# A minibinder on the strands of a Porphyromonas peptidase-domain protein

The surface covered by the binder was built mostly from β-strands, with nonpolar side chains lying among charged ones and loops along the edges. It belonged to a peptidase S24/S26A/S26B/S26C domain-containing protein from Porphyromonas. All structures and binding outcomes described here were computed, not measured.

Target sequence: MSVFLDREASHRYQLFCVRDDSMTDGTCDSLCIGDILLCREVFREDWTHGLIGRYPNVVVVTEEGILLRRLTKHDRKQETISLHSLNRGDEDRTIALQDVKAFFYVERLIERHLSQW

Starting binder, 71 residues: SPPEILEAFLLREGDGHSLYYARRDERGEVAYLRFSPDGRLTRISEAEFRAAFAEAERQGMLDQFRHLPNQ

Computed backbone of the complex, before any changes:
Amino acid sequence: MSVFLDREASHRYQLFCVRDDSMTDGTCDSLCIGDILLCREVFREDWTHGLIGRYPNVVVVTEEGILLRRLTKHDRKQETISLHSLNRGDEDRTIALQDVKAFFYVERLIERHLSQW
Amino acid sequence: SPPEILEAFLLREGDGHSLYYARRDERGEVAYLRFSPDGRLTRISEAEFRAAFAEAERQGMLDQFRHLPNQ
């Protein structure tokens, strides 16, 4: 049974399609172009509880676009998050939470097609 | 080009909920899918998809799924 409907109003979901190779590193941890991800929003009022958790991959919506990354740090004093690209990303990218419009955990890969023409 | 999500919604079915979505594949062809509470993903017909959408609307379920611009 789906638990998100028993918890009406506490969570929203979104599907995201992976559109670039930022999380593709050739390992079993990759998120690959064409993957369809089921993501769960963490509302802003919950960000103070710490964002590092069970789901290491996140979608971050900003004015400049949508980022799919691994969340590596949440500095609660400075109110920033650090985001890592698996595709040869040597440096984390740090973003102020005031610039984040929405934040999602990637909970599940729901569709991947291995056969491409 | 990568797949594009065209539409998605939740529907209460029995004692659980299903996720329905429509997406365009890399060849431009549209598929309709149902992701059931037990984690099974099934292709469905457009007619089934539209009937499920109408039922989700009657249930008041359409606001449970956040709609964001495409990536």
């Amino acid at each position: 049974m789906s638990v998100f409907l028993d918890r009406e109003a506490s969570h929203r979901y979104q599907l995201f399609c992976v559109r670039d190779d930022s999380m593709t590193d050739g390992t079993c941890d990759s998120l690959c172009i064409g993957d369809i991800l089921l993501c769960r929003e963490v509302f802003r009022e919950d960000w103070t509880h710490g964002l590092i958790g069970r789901y290491p991959n996140v979608v971050v919506v900003t004015e400049e676009g949508i980022l799919l990354r691994r969340l590596t740090k949440h500095d609660r004093k400075q109110e920033t998050i650090s985001l890592h690209s698996l595709n040869r990303g040597d440096e984390d990218r740090t973003i102020a939470l005031q610039d984040v419009k929405a934040f999602f955990y990637v909970e599940r890969l729901i569709e991947r097609h291995l056969s491409q023409w | 080009s990568p797949p594009e999500i065209l539409e998605a919604f939740l529907l209460r079915e029995g004692d659980g909920h299903s996720l329905y979505y429509a997406r365009r594949d890399e060849r431009g062809e549209v598929a309709y899918l149902r992701f059931s509470p037990d984690g099974r993903l099934t292709r469905i017909s457009e007619a089934e998809f539209r009937a499920a959408f109408a039922e989700a609307e009657r249930q008041g379920m359409l606001d449970q799924f956040r709609h964001l611009p495409n990536q």

Each candidate was made from the best design so far and compared with it. All changes were in the binder.

## The N-terminal tip and the binder's strands

The first candidate changed proline 2 to isoleucine, where the proline had rested against target Arg19 and Ile33. Predicted affinity was higher, and the change was kept. Ile2 touched the same partners, probably fitting their hydrocarbon surfaces better. Nearby packing also rearranged, with binder Leu10 moving from target Phe4 to Tyr13.

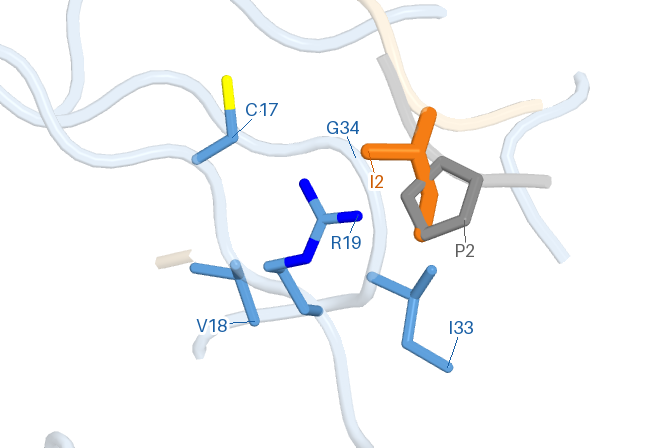
Proline 2 to isoleucine near target Arg19 and Ile33, with the old side chain gray, the new one orange and target residues blue. Dashes in these pictures mark polar contacts in a single prediction; a bond that most other predictions lack is treated as absent in the text.

Next came leucine 10 to serine with leucine 41 to serine, at strand positions that had touched target Tyr13 and Glu111, respectively. The pair was predicted to be neutral and was not kept. Ser10 had no lasting contact, while Ser41 hydrogen-bonded to the backbone of target Ile110, perhaps offsetting the lost packing.

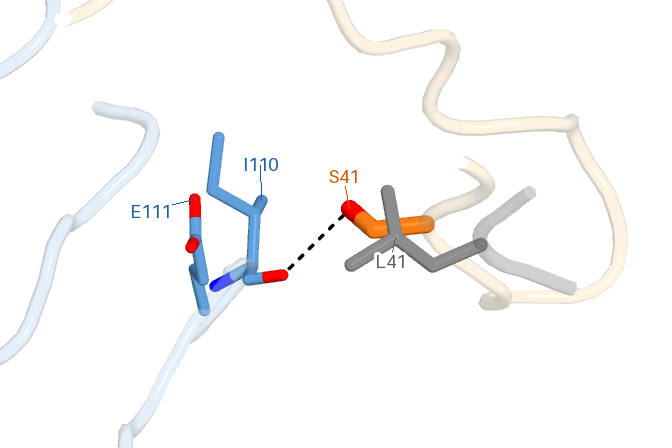
Leucine 41 to serine beside target Ile110 and Glu111.

Leucine 10 to aspartate was combined with arginine 23 to tyrosine. The leucine had lain against target Tyr13, and the arginine had formed a salt bridge with target Glu111. Computed binding went down sharply, and no reliable binding arrangement emerged. A charge beside an aromatic ring, the loss of the salt bridge, or both could have been responsible.

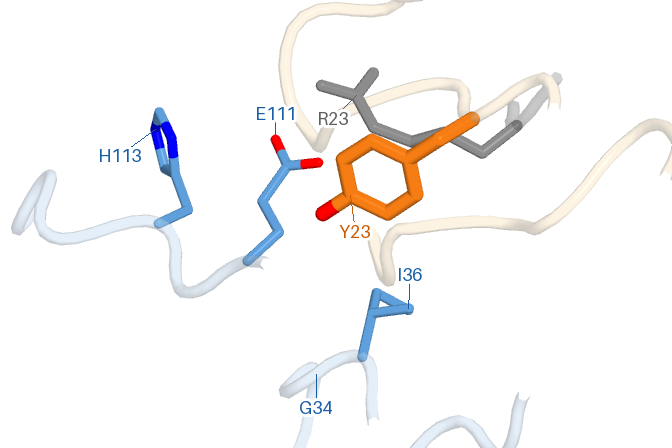
Arginine 23 to tyrosine near target Ile36, Glu111 and His113.

Another candidate paired tyrosine 21 to aspartate with glutamine 64 to glutamate. Tyr21 had covered target Leu15 and Ile110 and hydrogen-bonded to Glu111, while Gln64 had made a backbone hydrogen bond with target Tyr13. This design scored far below the best so far and could not be placed confidently on the target. Aspartate seemed ill suited to nonpolar neighbors and a nearby carboxylate, although the two changes were not separated.

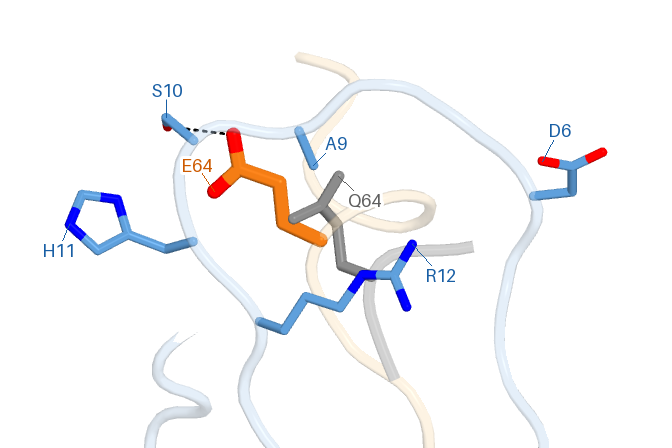
Glutamine 64 to glutamate near target Ser10, His11 and Arg12.

Phenylalanine 35 to tyrosine added a hydroxyl to a ring that lay on target Arg108 and Ile110. Predicted affinity was about the same, so phenylalanine stayed. Tyr35 retained both partners, reached target Phe4 and hydrogen-bonded to Arg108. That bond may merely have replaced bonds to water.

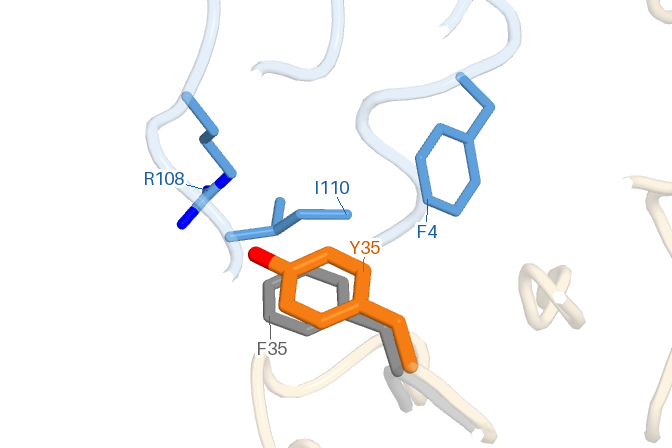
Phenylalanine 35 to tyrosine among target Phe4, Arg108 and Ile110.

## The nonpolar patch and its bordering loops

Aspartate 63 to proline altered a loop residue with no persistent target contact. Computed binding held level, and the change was dropped. The proline also stayed clear of the target, and a new hydrogen bond from binder Asn70 to target Arg19 brought no evident gain.

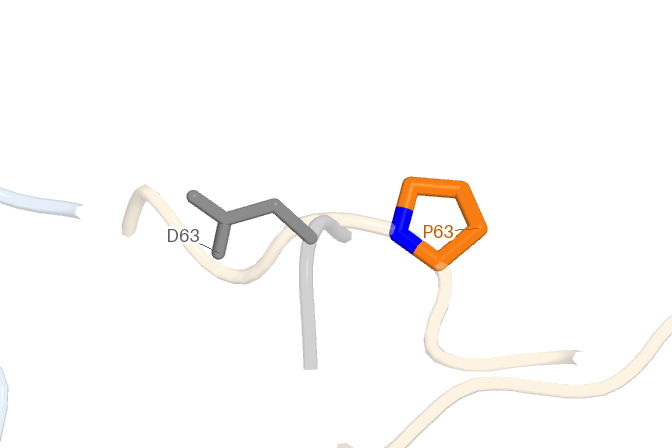
Aspartate 63 to proline, with the old binder overlaid on the new pose and no target residue near enough to draw.

Tyrosine 21 to arginine replaced the ring that spanned target Leu15 and Ile110 and bonded to Glu111. The change was predicted to be strongly deleterious, and the model found no dependable pose. Arginine could in principle have paired with Glu111, so this single change suggested that the site needed the ring's flat, uncharged surface more than a complementary charge.

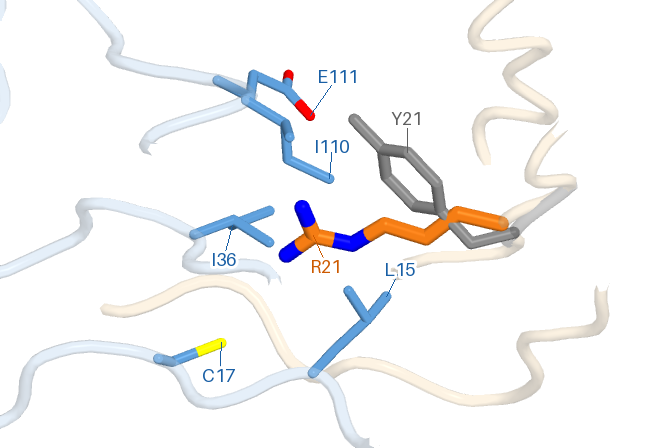
Tyrosine 21 to arginine, overlaid on the earlier design's pose, near target Leu15, Ile110 and Glu111.

Leucine 10 to phenylalanine was tried alongside histidine 17 to alanine. The leucine had contacted target Tyr13, and the histidine had only grazed target Val3. The candidate scored above the best design so far and replaced it. Phe10 reached target Leu38 as well as Tyr13, Ala17 made no stable contact, and binder Arg23 now also leaned against target Glu111. Fuller nonpolar packing by the ring was a plausible cause, but removing the histidine may also have contributed.

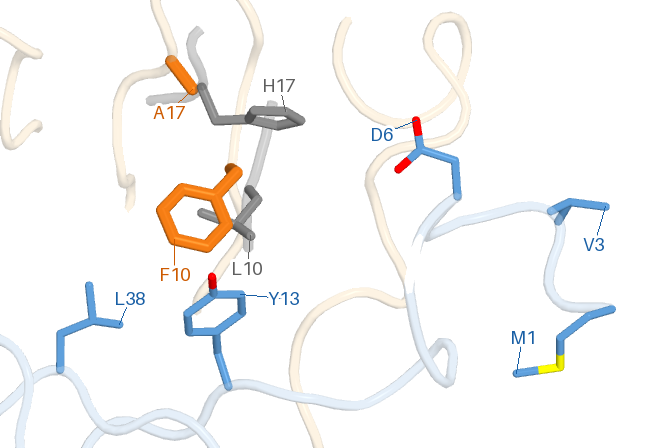
Leucine 10 to phenylalanine and histidine 17 to alanine, with target Val3, Tyr13 and Leu38.

With glutamine 64 to arginine, attention returned to a residue hydrogen-bonded through its backbone to target Tyr13. The outcome was predicted to be neutral, and glutamine remained. Arg64 made the same bond, as expected for an interaction that did not involve the side chain.

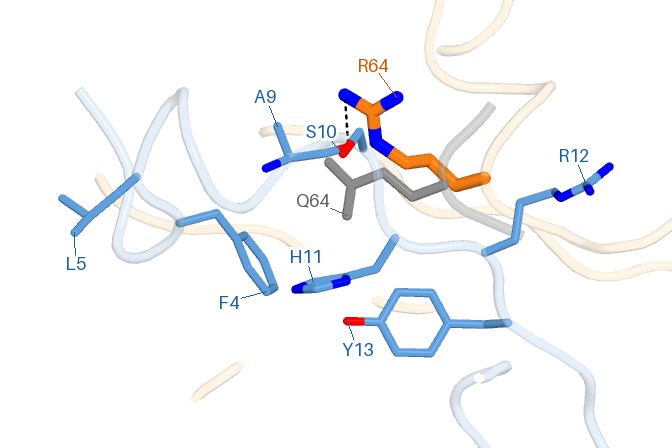
Glutamine 64 to arginine near target His11, Arg12 and Tyr13.

Proline 3 to tyrosine enlarged a loop residue that sat against target Cys17 and Ile36. Computed binding went up, and the tyrosine was carried forward. It kept both contacts and extended to target His113, packing against it and forming a hydrogen bond. A ring with a polar tip apparently suited this mixed surface. The binder also shifted, and its Gln71 gained a hydrogen bond to the backbone of target Leu15, so the benefit may not have been purely local.

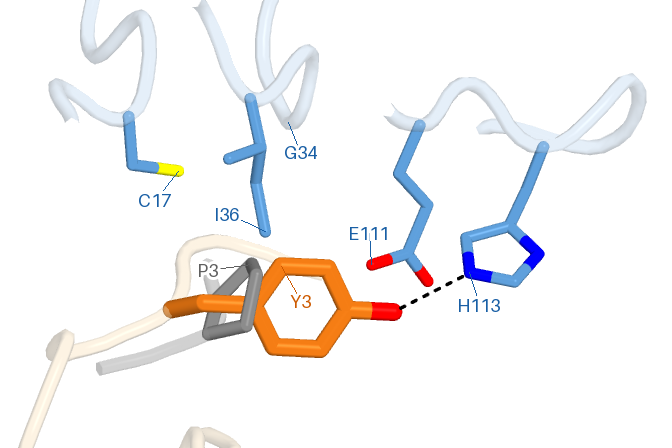
Proline 3 to tyrosine beside target Cys17, Ile36 and His113.

Tyrosine 21 to methionine was coupled with leucine 68 to arginine. The tyrosine had engaged target Leu15, Ile110 and Glu111, and the leucine had touched target Gln14. Predicted affinity was much lower. Met21 contacted target Leu15, Ile36 and Glu111 but lost Ile110 and the hydrogen bond, while Arg68 found no steady partner. Binder Gln71 also lost its bond to target Leu15. The result fitted a need for tyrosine's shape and hydroxyl, though the change at 68 could have shared the blame.

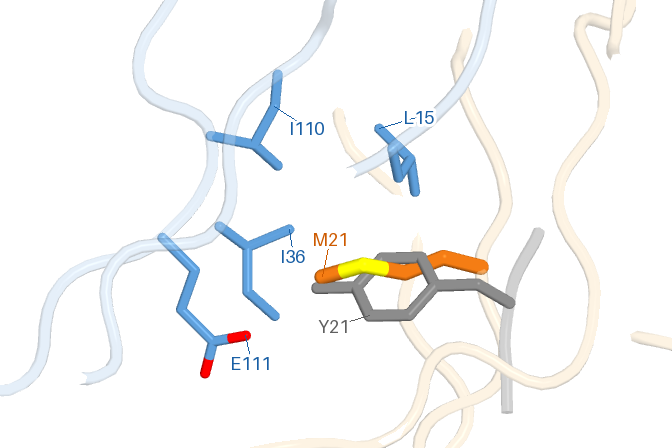
Tyrosine 21 to methionine among target Leu15, Ile36, Ile110 and Glu111.

## The C-terminal loop and the rim

Arginine 66 to asparagine changed a residue that formed a salt bridge with target Glu41, touched Phe104 and bonded backbone to backbone with Tyr13. The candidate scored level with the best design so far, which stood. Of these interactions, Asn66 preserved only the backbone bond, suggesting that the salt bridge contributed little net energy.

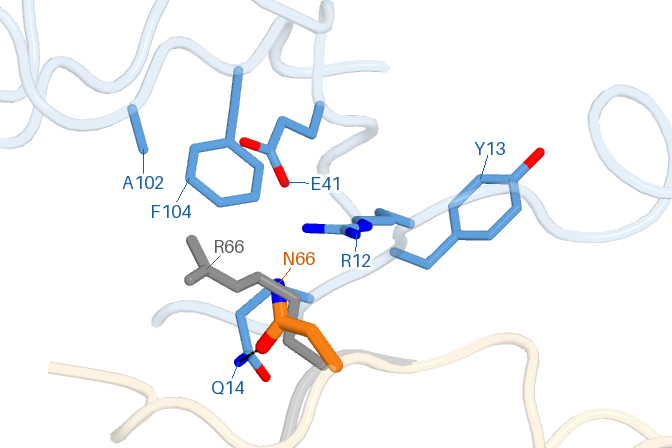
Arginine 66 to asparagine near target Tyr13, Glu41 and Phe104.

Glutamine 71 to asparagine shortened the terminal residue, which had hydrogen-bonded to target Gln14 and the backbone of Leu15. Computed binding scarcely moved, and the change was set aside. Asn71 held neither bond, so these links from a presumably mobile chain end seemed dispensable.

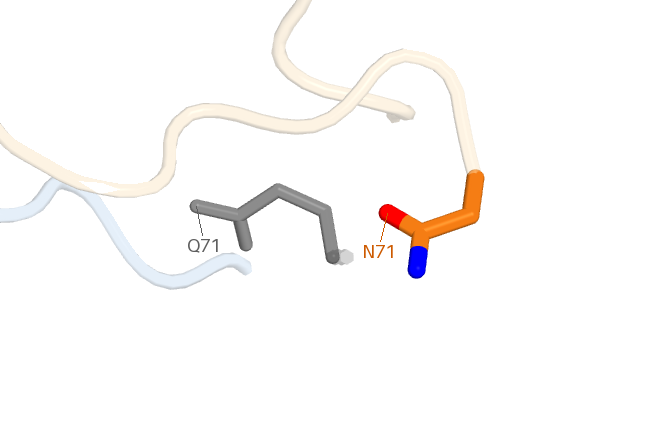
Glutamine 71 to asparagine, with the old binder superimposed on the new pose and no target residue close enough to show.

Alanine 17 to valine and histidine 67 to tyrosine altered residues that had brushed target Met1 and Gln14, respectively. Together they were predicted to be neutral and were not adopted. Neither larger side chain settled against the target, which probably explained the lack of effect.

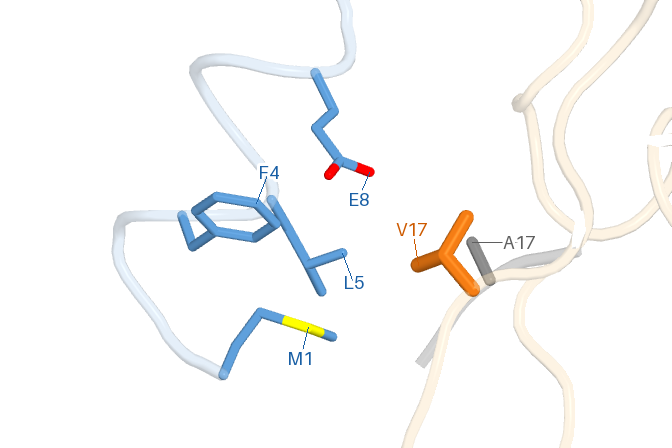
Alanine 17 to valine near target Met1, Phe4 and Leu5.

Phenylalanine 35 to tyrosine was tried again on the updated binder, where the ring still lay on target Arg108 and Ile110. Predicted affinity was essentially unchanged, and phenylalanine was retained. This time Tyr35 added a contact with target Met1 and made no hydrogen bond. The packing common to both rings appeared sufficient.

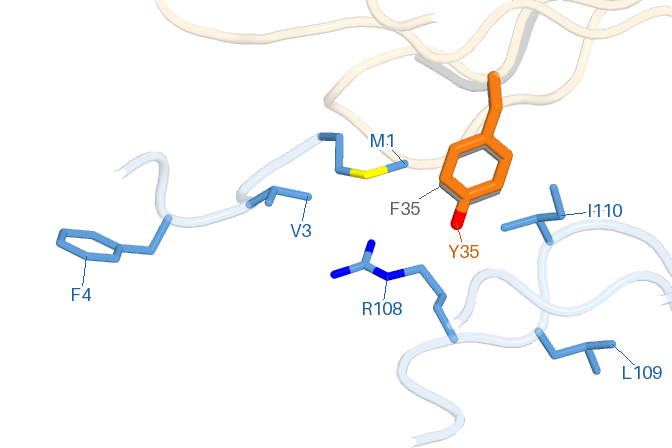
Phenylalanine 35 to tyrosine with target Met1, Arg108 and Ile110.

Asparagine 70 to aspartate put a charge on a loop residue that had skimmed target Gln14. The candidate scored about the same and was not kept. Asp70 had no lasting partner, and binder Leu68 and Gln71 lost contacts with target Gln14 and Leu15, respectively, again suggesting a loosely held tail.

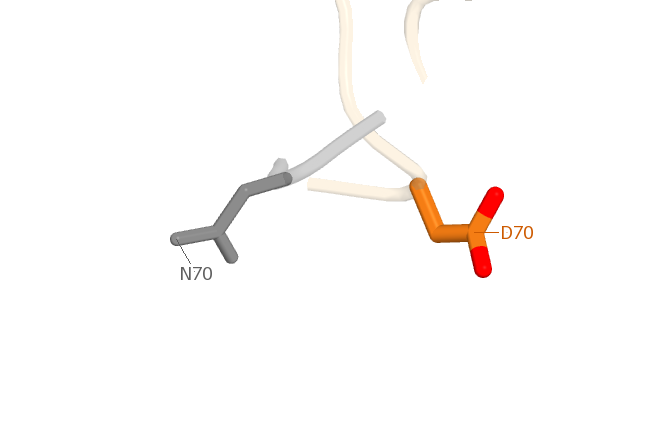
Asparagine 70 to aspartate, with the old binder laid over the new pose and no target residue within drawing range.

Proline 37 to aspartate changed a loop position that by then had no consistent target contact. Computed binding stayed level, and the proline remained. The aspartate likewise made no contact and probably faced solvent.

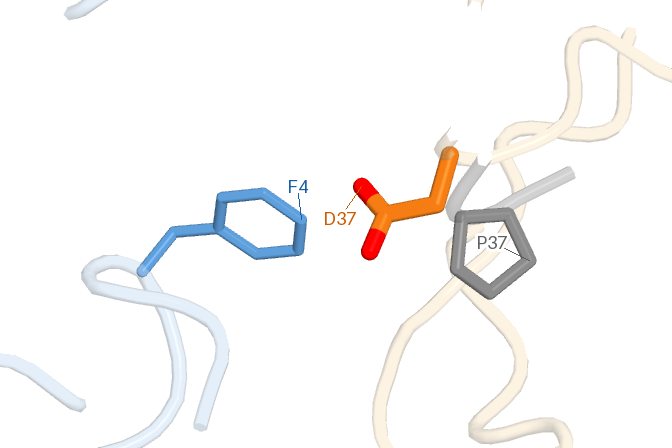
Proline 37 to aspartate near target Phe4.

## The interface as a whole

The best design overall carried proline 2 to isoleucine, proline 3 to tyrosine, leucine 10 to phenylalanine and histidine 17 to alanine. Its predicted affinity was much higher than that of the starting binder, and its interface was modelled with confidence.

Final binder: SIYEILEAFFLREGDGASLYYARRDERGEVAYLRFSPDGRLTRISEAEFRAAFAEAERQGMLDQFRHLPNQ

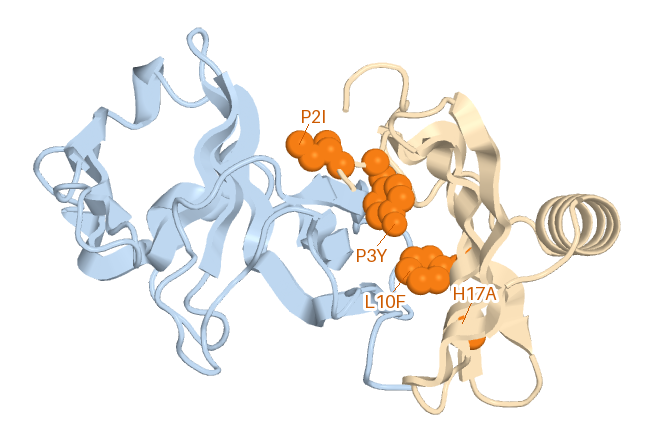
The final complex, with the target pale blue, the binder pale orange and side chains that differ from the start as orange spheres.

The predictions favored broad, uncharged side chains over the target's nonpolar patch. In the binder, this meant tyrosine at 21 spanning target Leu15 and Ile110 and bonding to Glu111, and tyrosine at 3 reaching from target Cys17 and Ile36 to His113. Isoleucine suited position 2 beside target Arg19 and Ile33, and either phenylalanine or tyrosine served at 35. Phenylalanine at 10, against target Tyr13 and Leu38, was favored in combination with alanine at 17. Binder Ile5 and Phe65 also covered target Leu15 but were never varied.

In the C-terminal loop, backbone bonds from binder positions 64 and 66 to target Tyr13 survived side-chain changes, and adding or removing polar contacts at the rim made little computed difference. The predictions argued most clearly against replacing binder Tyr21, since every candidate lacking it fared far worse. Less certainly, because these changes came in pairs, they also argued against a charge at 10 or 68 and against giving up the salt bridge from binder Arg23 to target Glu111.